A nanobody against a secretion system sorting domain

An exposed phenylalanine on a beta strand, with an isoleucine and several valines nearby, marked the binding site on this target, a secretion system C-terminal sorting domain-containing protein from the FCB group of bacteria.

The target sequence was: MTWSRRKVRVAIRAVFPNPAKSSATICYSVAETGEYDLEIYDITGRRITTLNSGSIASGNYTAVWDISSSSGSVIPNGVFFVRLHGCGETAVQNFVVLK

The starting nanobody was: QVQLQESGGGLVQAGGSLRLSCAASGSTRGAVLVGWYRQAPGKEREFVAGILGSGRPVYADSVKGRFTISRDNAKNTVYLQMNSLKPEDTAVYYCAVIFPPDEDYPDPPPIRTVYWGQGTQVTVSS

Predicted complex (target, then binder):
């Protein structure tokens, strides 16, 4: 019998590069098909952008945040958070932007 | 839980120098960044300088070569040496300690992850 821990329903598996300059790649996974949001927040808790939203099938994914060519907003240097939320579960990962 | 107290702000002529201090009460172990942000009137708080968890100092482009961040772990204190000050450096300077989110209790920022001092005013006259 294999001893197992409680499975993680959502995960942010990597954010790279860190520090990020022109873009950040987010590797994430969901265990159950359902409704999710993948969002970037700054240190004040303000949502900067939504990288993915809606129905997402179980599996592993990547998203790219384009920092240098984001229209409408200049992204400052500093600490940011990526948040994956859905199906009653949340995962959050910090990373640093240094342009 | 961490409480932060800044000191060393003041009024200085352009080209002058100031040294800011930030004393922490409580552990900063495991912080992603310990450092400084600033906020000028009518502007959003912006990153100035920090020491990453790795120990690497990092700086905003606008202060590189003029500002130096350092840390005294025995005193649990972070310093910002500000040289060649310009009027555009005028702001309230805030010490910040930023922790990684808790995987089992991932509150939205900043509830558990970001701690600020009360701020110290730096005014650079031309």
């Amino acid at each position: 019998m294999t001893w197992s821990r409680r499975k993680v329903r959502v995960a942010i598996r990597a954010v790279f590069p860190n520090p990020a300059k022109s873009s950040a790649t987010i590797c994430y996974s969901v265990a159950e098909t359902g409704e999710y949001d993948l969002e970037i927040y700054d240190i004040t808790g303000r949502r900067i952008t939504t990288l993915n939203s809606g129905s997402i099938a179980s599996g592993n994914y990547t998203a790219v945040w384009d920092i240098s060519s984001s229209s409408g907003s200049v992204i400052p240097n500093g600490v940011f958070f990526v948040r994956l939320h859905g199906c009653g579960e949340t995962a959050v990962q910090n990373f640093v932007v240094l342009k | 839980q961490v409480q932060l107290q800044e000191s060393g702000g003041g009024l200085v002529q352009a080209g002058g120098s100031l040294r800011l201090s930030c004393a922490a009460s409580g552990s900063t172990r495991g912080a992603v960044l310990v450092g400084w942000y600033r906020q000028a009137p009518g502007k959003e708080r912006e990153f100035v300088a920090g020491i990453l968890g790795s120990g690497r100092p990092v700086y905003a482009d606008s202060v590189k070569g003029r500002f130096t961040i350092s840390r005294d772990n025995a005193k649990n204190t972070v310093y910002l040496q500000m040289n060649s000050l310009k009027p555009e450096d005028t702001a309230v300077y805030y010490c910040a300690v930023i922790f990684p989110p808790d995987e089992d209790y991932p509150d939205p920022p900043p509830i558990r992850t970001v701690y600020w001092g009360q701020g110290t005013q730096v005014t650079v006259s031309s």

Every complex described here was a prediction, and every effect on binding was computed from it, not measured. Numbering runs sequentially along each chain and follows no antibody scheme.

That phenylalanine was target F81, and in the starting model the nanobody covered it with P109, T113 and V114 of CDR3. Target I43 lay against binder V114 and the framework residues Y37 and W116, while target V79 met binder L33 and I98. Binder E44 formed a salt bridge with target R46.

The first mutant, I98Y in CDR3, was predicted to diminish binding greatly. The isoleucine had rested on target V79, and with tyrosine the nanobody could not be placed reliably. A large ring with a polar tip probably did not fit this aliphatic contact.

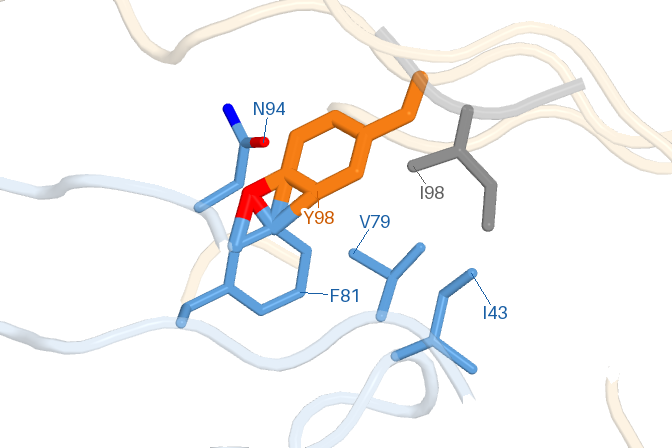
Binder I98Y beside target I43, V79, F81 and N94, with the old side chain gray, the new one orange and target residues blue. In every panel, a dashed line is a polar contact in that particular model; the text goes by what most predictions agree on, which may be fewer bonds.

The CDR3 mutant P100L/P110E/T113I scored far below the parent sequence. P100 had grazed target N94, P110 had grazed the target's I43 to G45 loop, and T113 had leaned on target F81. No dependable pose emerged. Losing the prolines may have loosened CDR3, but the substitutions could not be judged separately.

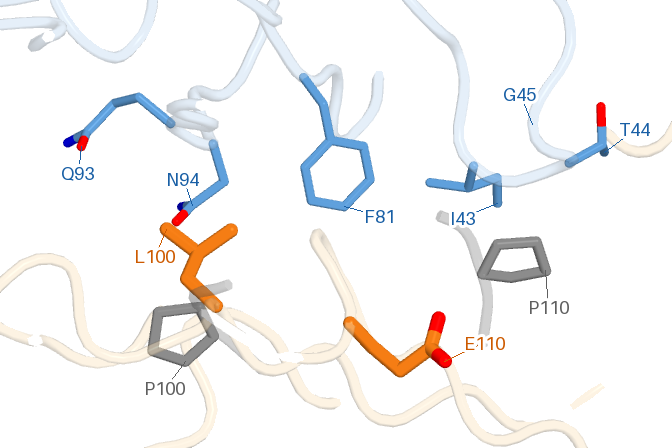
P100L and P110E laid onto the earlier pose, with target I43, T44, G45, F81, Q93 and N94.

P101Y, also in CDR3, left predicted affinity about where it was. Proline had lain across target V92, Q93 and N94, whereas tyrosine lay on T90 and V92, and binder R56 picked up target P19. One set of contacts apparently paid for the other, and the proline was retained.

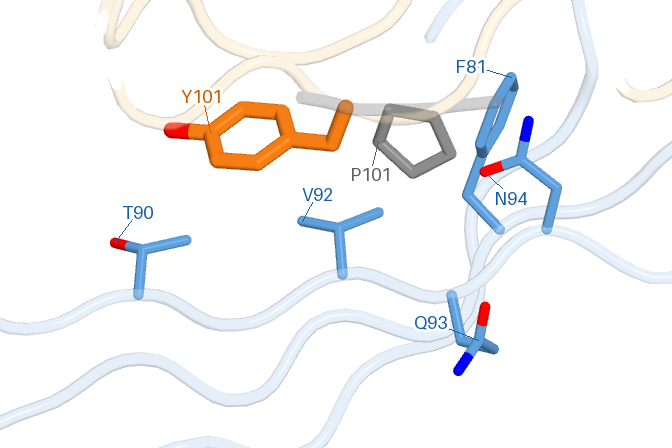
P101Y with target F81, T90, V92, Q93 and N94.

For V58N in CDR2, the predicted effect was negative. Valine had sat against target L98, and with asparagine the binding mode became uncertain. An amide is costly to strip of water and gets no hydrogen bond from a leucine side chain, which may explain the loss.

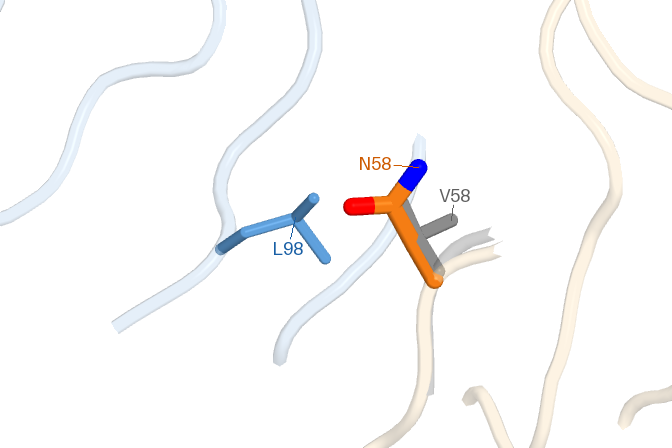
V58N with target L98.

I98V/P100R/V114N made the nanobody less likely to bind, by the model. In the parent sequence, I98 had contacted target V79, P100 had skimmed N94, and V114 had bridged I43 and F81. The mutant gave no trustworthy complex. It trimmed one hydrophobic side chain, made another polar and added a charge to CDR3, and any of these could have been responsible.

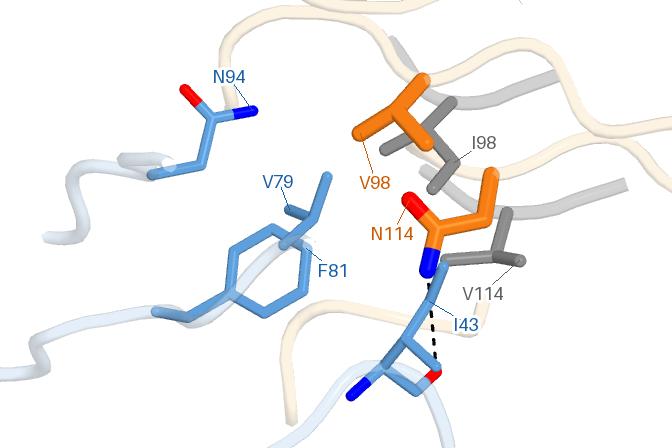
I98V and V114N with target I43, V79, F81 and N94.

V58I was predicted to boost binding. Isoleucine kept the contact with target L98, and elsewhere binder P101 gained target F81. The extra carbon plausibly filled the space beside the leucine better while keeping valine's branched, nonpolar character. This mutant became the parent sequence.

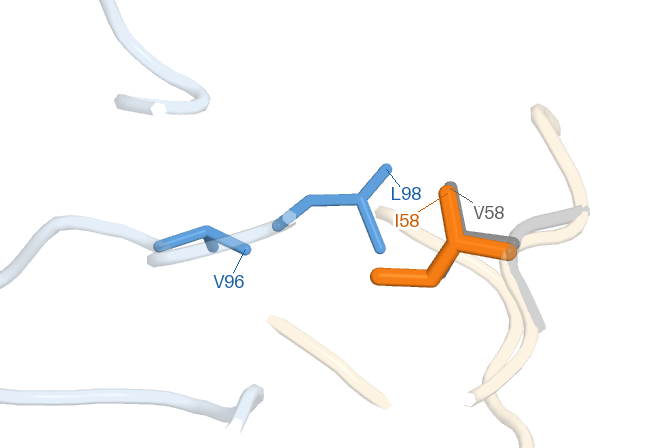
V58I with target V96 and L98.

With I98R, predicted affinity was far lower. In the new parent sequence, binder I98 touched both I43 and V79 of the target, and arginine left the model without a convincing arrangement. As with tyrosine, a larger and more polar side chain seemed unsuited to this greasy spot.

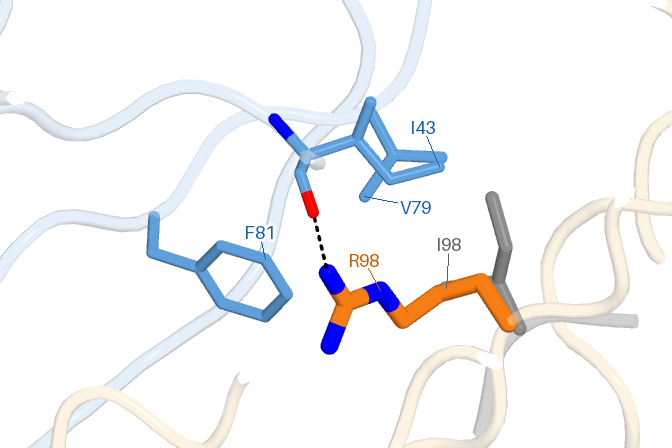
I98R with target I43, V79 and F81.

F99L, the neighbouring CDR3 substitution, scored below the parent sequence. Neither side chain made a consistent contact with the target. Even so, binder I98 lost target I43 and binder P101 lost F81 and Q93, although V114 gained F81. The phenylalanine may have supported the loop from within.

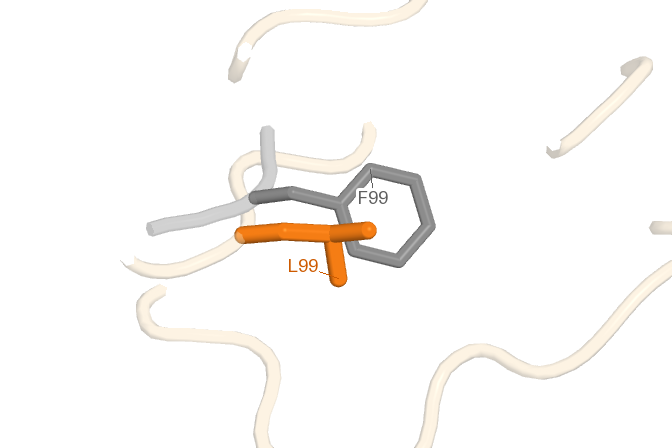
F99L, with no target residue near enough to draw.

R56A in CDR2 made no appreciable difference to predicted binding. Arginine had only brushed target P19 and L98, and alanine had no lasting contact, while binder V114 gained target F81. The charge appeared dispensable, but the substitution was not carried forward.

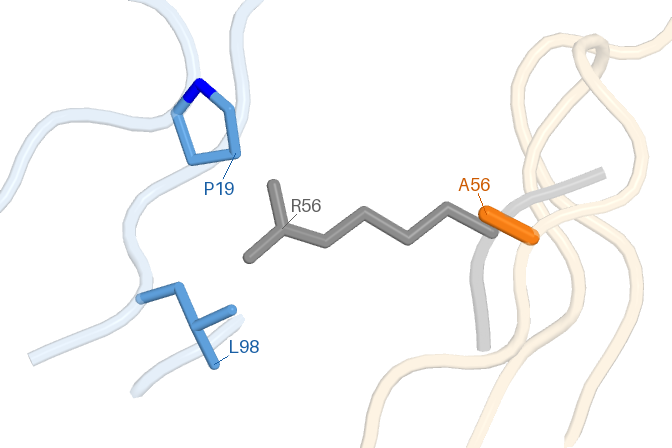
R56A with target P19 and L98.

The predicted effect of Y59F/P100V/T113I was strongly negative. In CDR2, residue 59 kept a glancing contact with target L98 and lost the one with N77. V100 settled on target F81, V92 and N94, where proline had only skimmed N94, and residue 113 left F81. The pose shifted, bringing binder I98 onto target F81 and binder I111 onto Y41 and F81, while P101 came off F81, V92 and Q93. Displacing P101 may have outweighed the new packing, though no single substitution could be blamed.

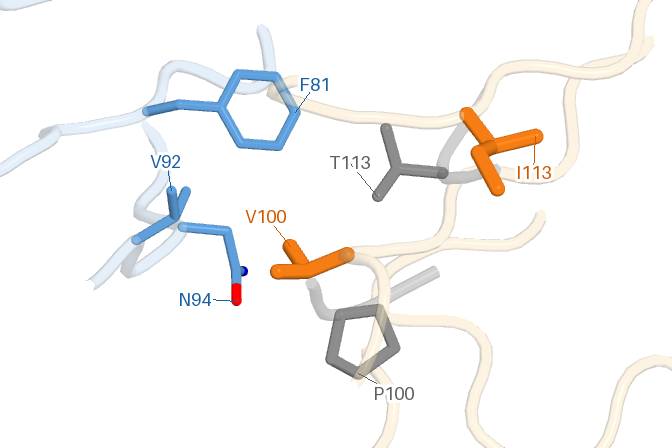
P100V and T113I with target F81, V92 and N94.

I58L lowered predicted affinity. Leucine reached target V96 as well as L98, so the contacts alone did not explain it. Taken with valine and asparagine, the result suggested a preference for a nonpolar side chain branched at the beta carbon, a shape that suits an extended backbone.

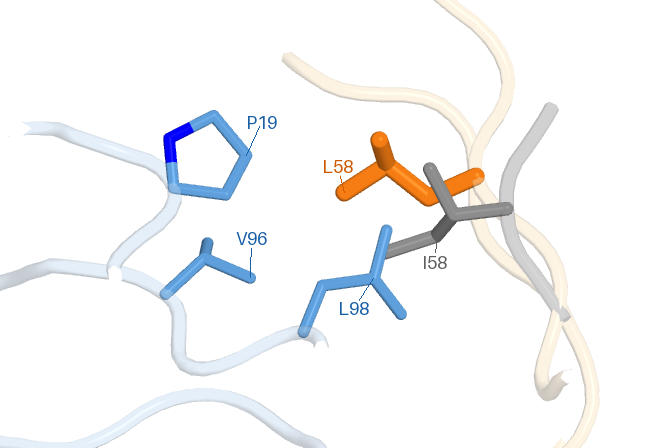
I58L with target P19, V96 and L98.

L33I in CDR1 was predicted to diminish binding. Both isomers lay against target V79, and the contacts offered no reason for the difference. Whatever beta branching contributed at position 58 did not seem to transfer here.

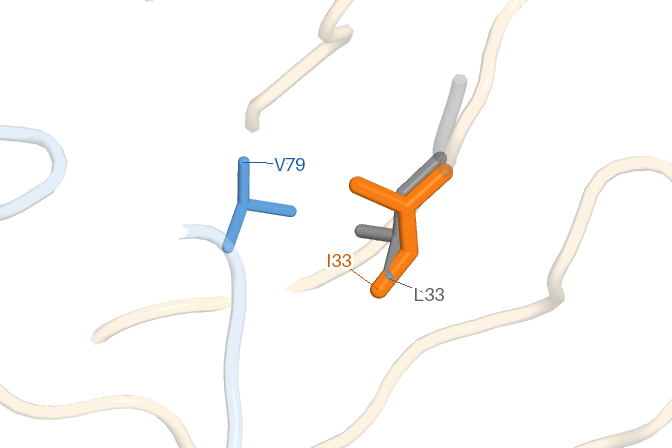
L33I with target V79.

V114K, late in CDR3, was far less likely to bind, by the model. Lysine preserved valine's packing against target I43 and added a hydrogen bond to its backbone, while binder P101 lost target Q93. That bond probably could not repay the cost of holding a charge against a hydrophobic patch.

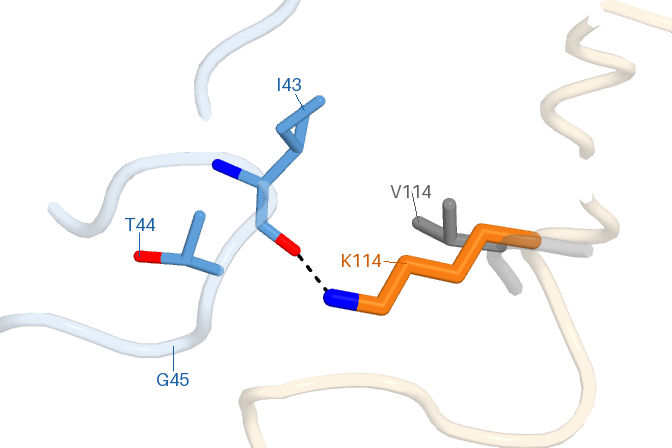
V114K with target I43, T44 and G45.

P101G scored far below the parent sequence. Proline had covered target F81, V92, Q93 and N94, but glycine scarcely reached V92 and N94, and binder P106 lost target T90. Since tyrosine had been tolerated, the position seemed to need side-chain surface more than proline itself, although glycine's flexibility may also have hurt.

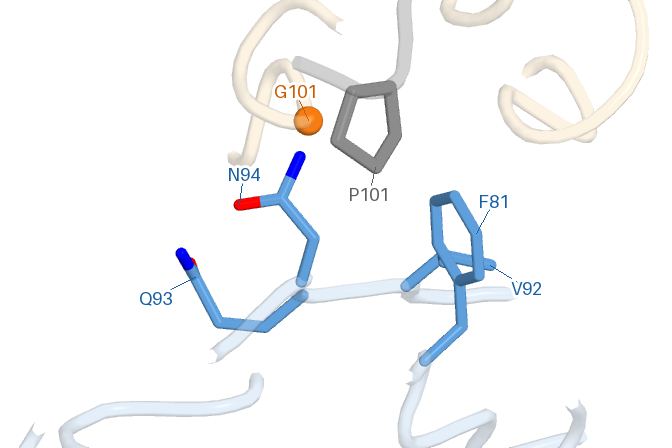
P101G with target F81, V92, Q93 and N94.

For L52M/I98L/P110G, predicted affinity was much lower. In CDR2, methionine gave up the contact L52 had made with target V96. Leucine at binder position 98 kept target V79 but exchanged I43 for F81 and N94, and G110 lightly touched I43 and F81 where proline had no stable contact. Binder F47 gained target L98, and P101 lost Q93. Lost packing and a slacker loop were both plausible causes, and this mutant could not distinguish them.

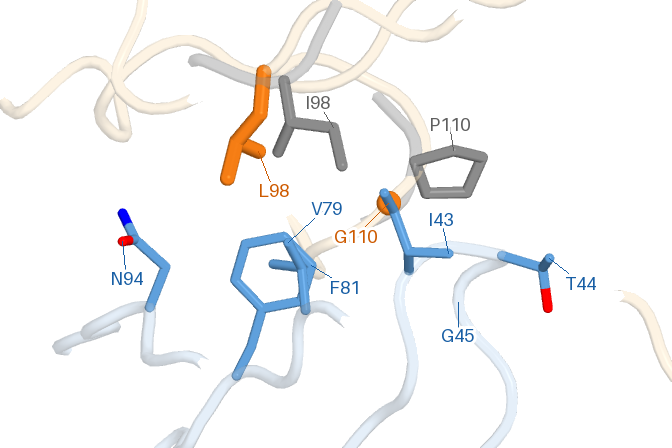
I98L and P110G with target I43, T44, G45, V79, F81 and N94.

E103V/P106D/R112P, all in CDR3, had a positive predicted effect. Neither E103 nor R112 had engaged the target steadily, but V103 now lay on target T90 and V92, and P112 on I43 and F81. P106 had touched T90, whereas D106 had no steady partner. The pose shifted, and binder F47, I58 and P110 gained target L98, V96 and R83, respectively. Binder Y37 left I43, P101 left Q93, and the salt bridge from E44 to target R46 was lost. Replacing idle charges with nonpolar surface probably helped, though the credit belonged to the set as a whole. All three substitutions joined V58I in the parent sequence.

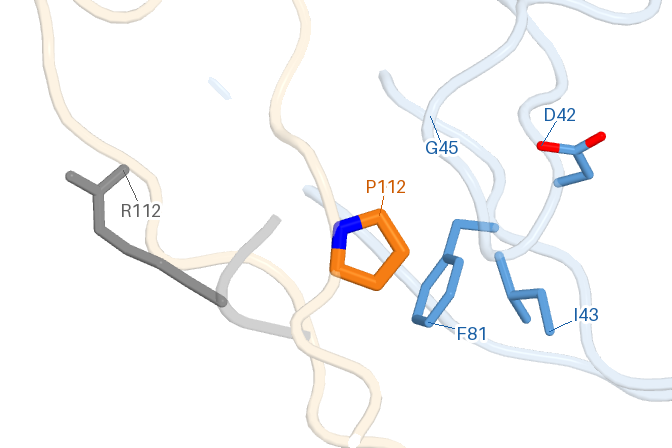
R112P, with the old binder laid onto the new pose, beside target D42, I43, G45 and F81.

P108V in CDR3 scored about level with the parent sequence. Both residues made only marginal contact with target R83. Binder D106 gained a backbone hydrogen bond to R83 while P109 lost target Y41, possibly an even trade, and the substitution was not kept.

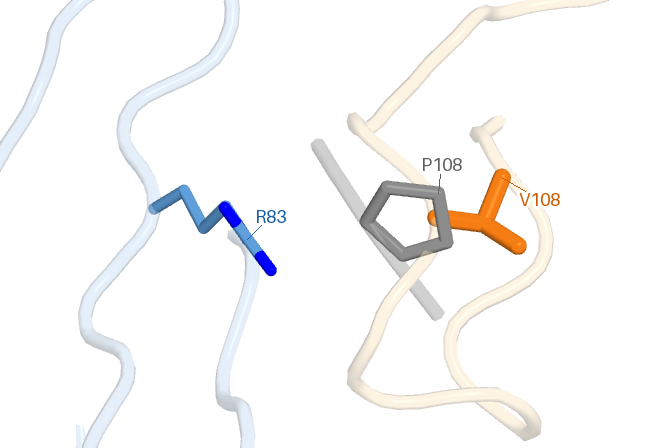
P108V with target R83.

The best design overall was V58I/E103V/P106D/R112P, which scored far above the starting nanobody, although its predicted interface was only moderately confident. Its sequence was: QVQLQESGGGLVQAGGSLRLSCAASGSTRGAVLVGWYRQAPGKEREFVAGILGSGRPIYADSVKGRFTISRDNAKNTVYLQMNSLKPEDTAVYYCAVIFPPDVDYDDPPPIPTVYWGQGTQVTVSS

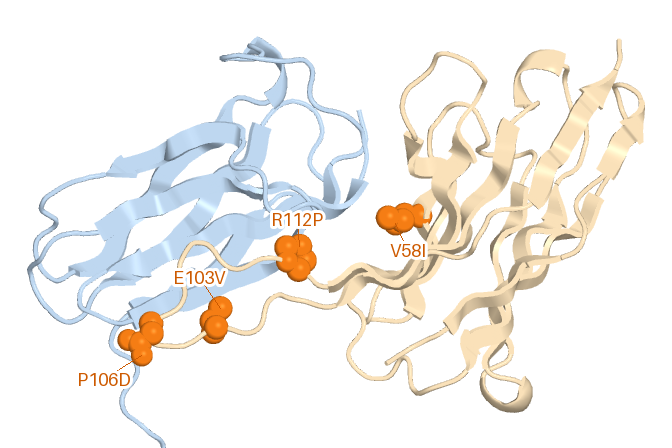
The whole final complex, with the target pale blue, the binder pale orange and the side chains that differ from the start as orange spheres.

The predictions favored a binder that spread compact, nonpolar side chains over target I43, V79, F81 and V92, and out to V96 and L98. CDR3 carried most of this, with I98 on target I43 and V79, P101 on F81 and V92, and V114 on I43. Isoleucine did best at 98 and valine at 114, while 101 accepted either proline or tyrosine. Binder V103 and P112 extended the cover, though they were favored only as a group with D106. Outside CDR3, the models preferred isoleucine at 58 against target V96 and L98, and leucine at 33 against V79. The framework aromatics F47 and W116 also contributed contacts but were never varied.

The models disfavored a large polar or charged residue at binder position 98, lysine at 114, asparagine at 58, glycine at 101, and leucine in place of F99, even though F99 had no steady contact with the target. Shape appeared to matter down to the choice between leucine and isoleucine, and an extra contact or hydrogen bond was no guarantee of higher predicted affinity.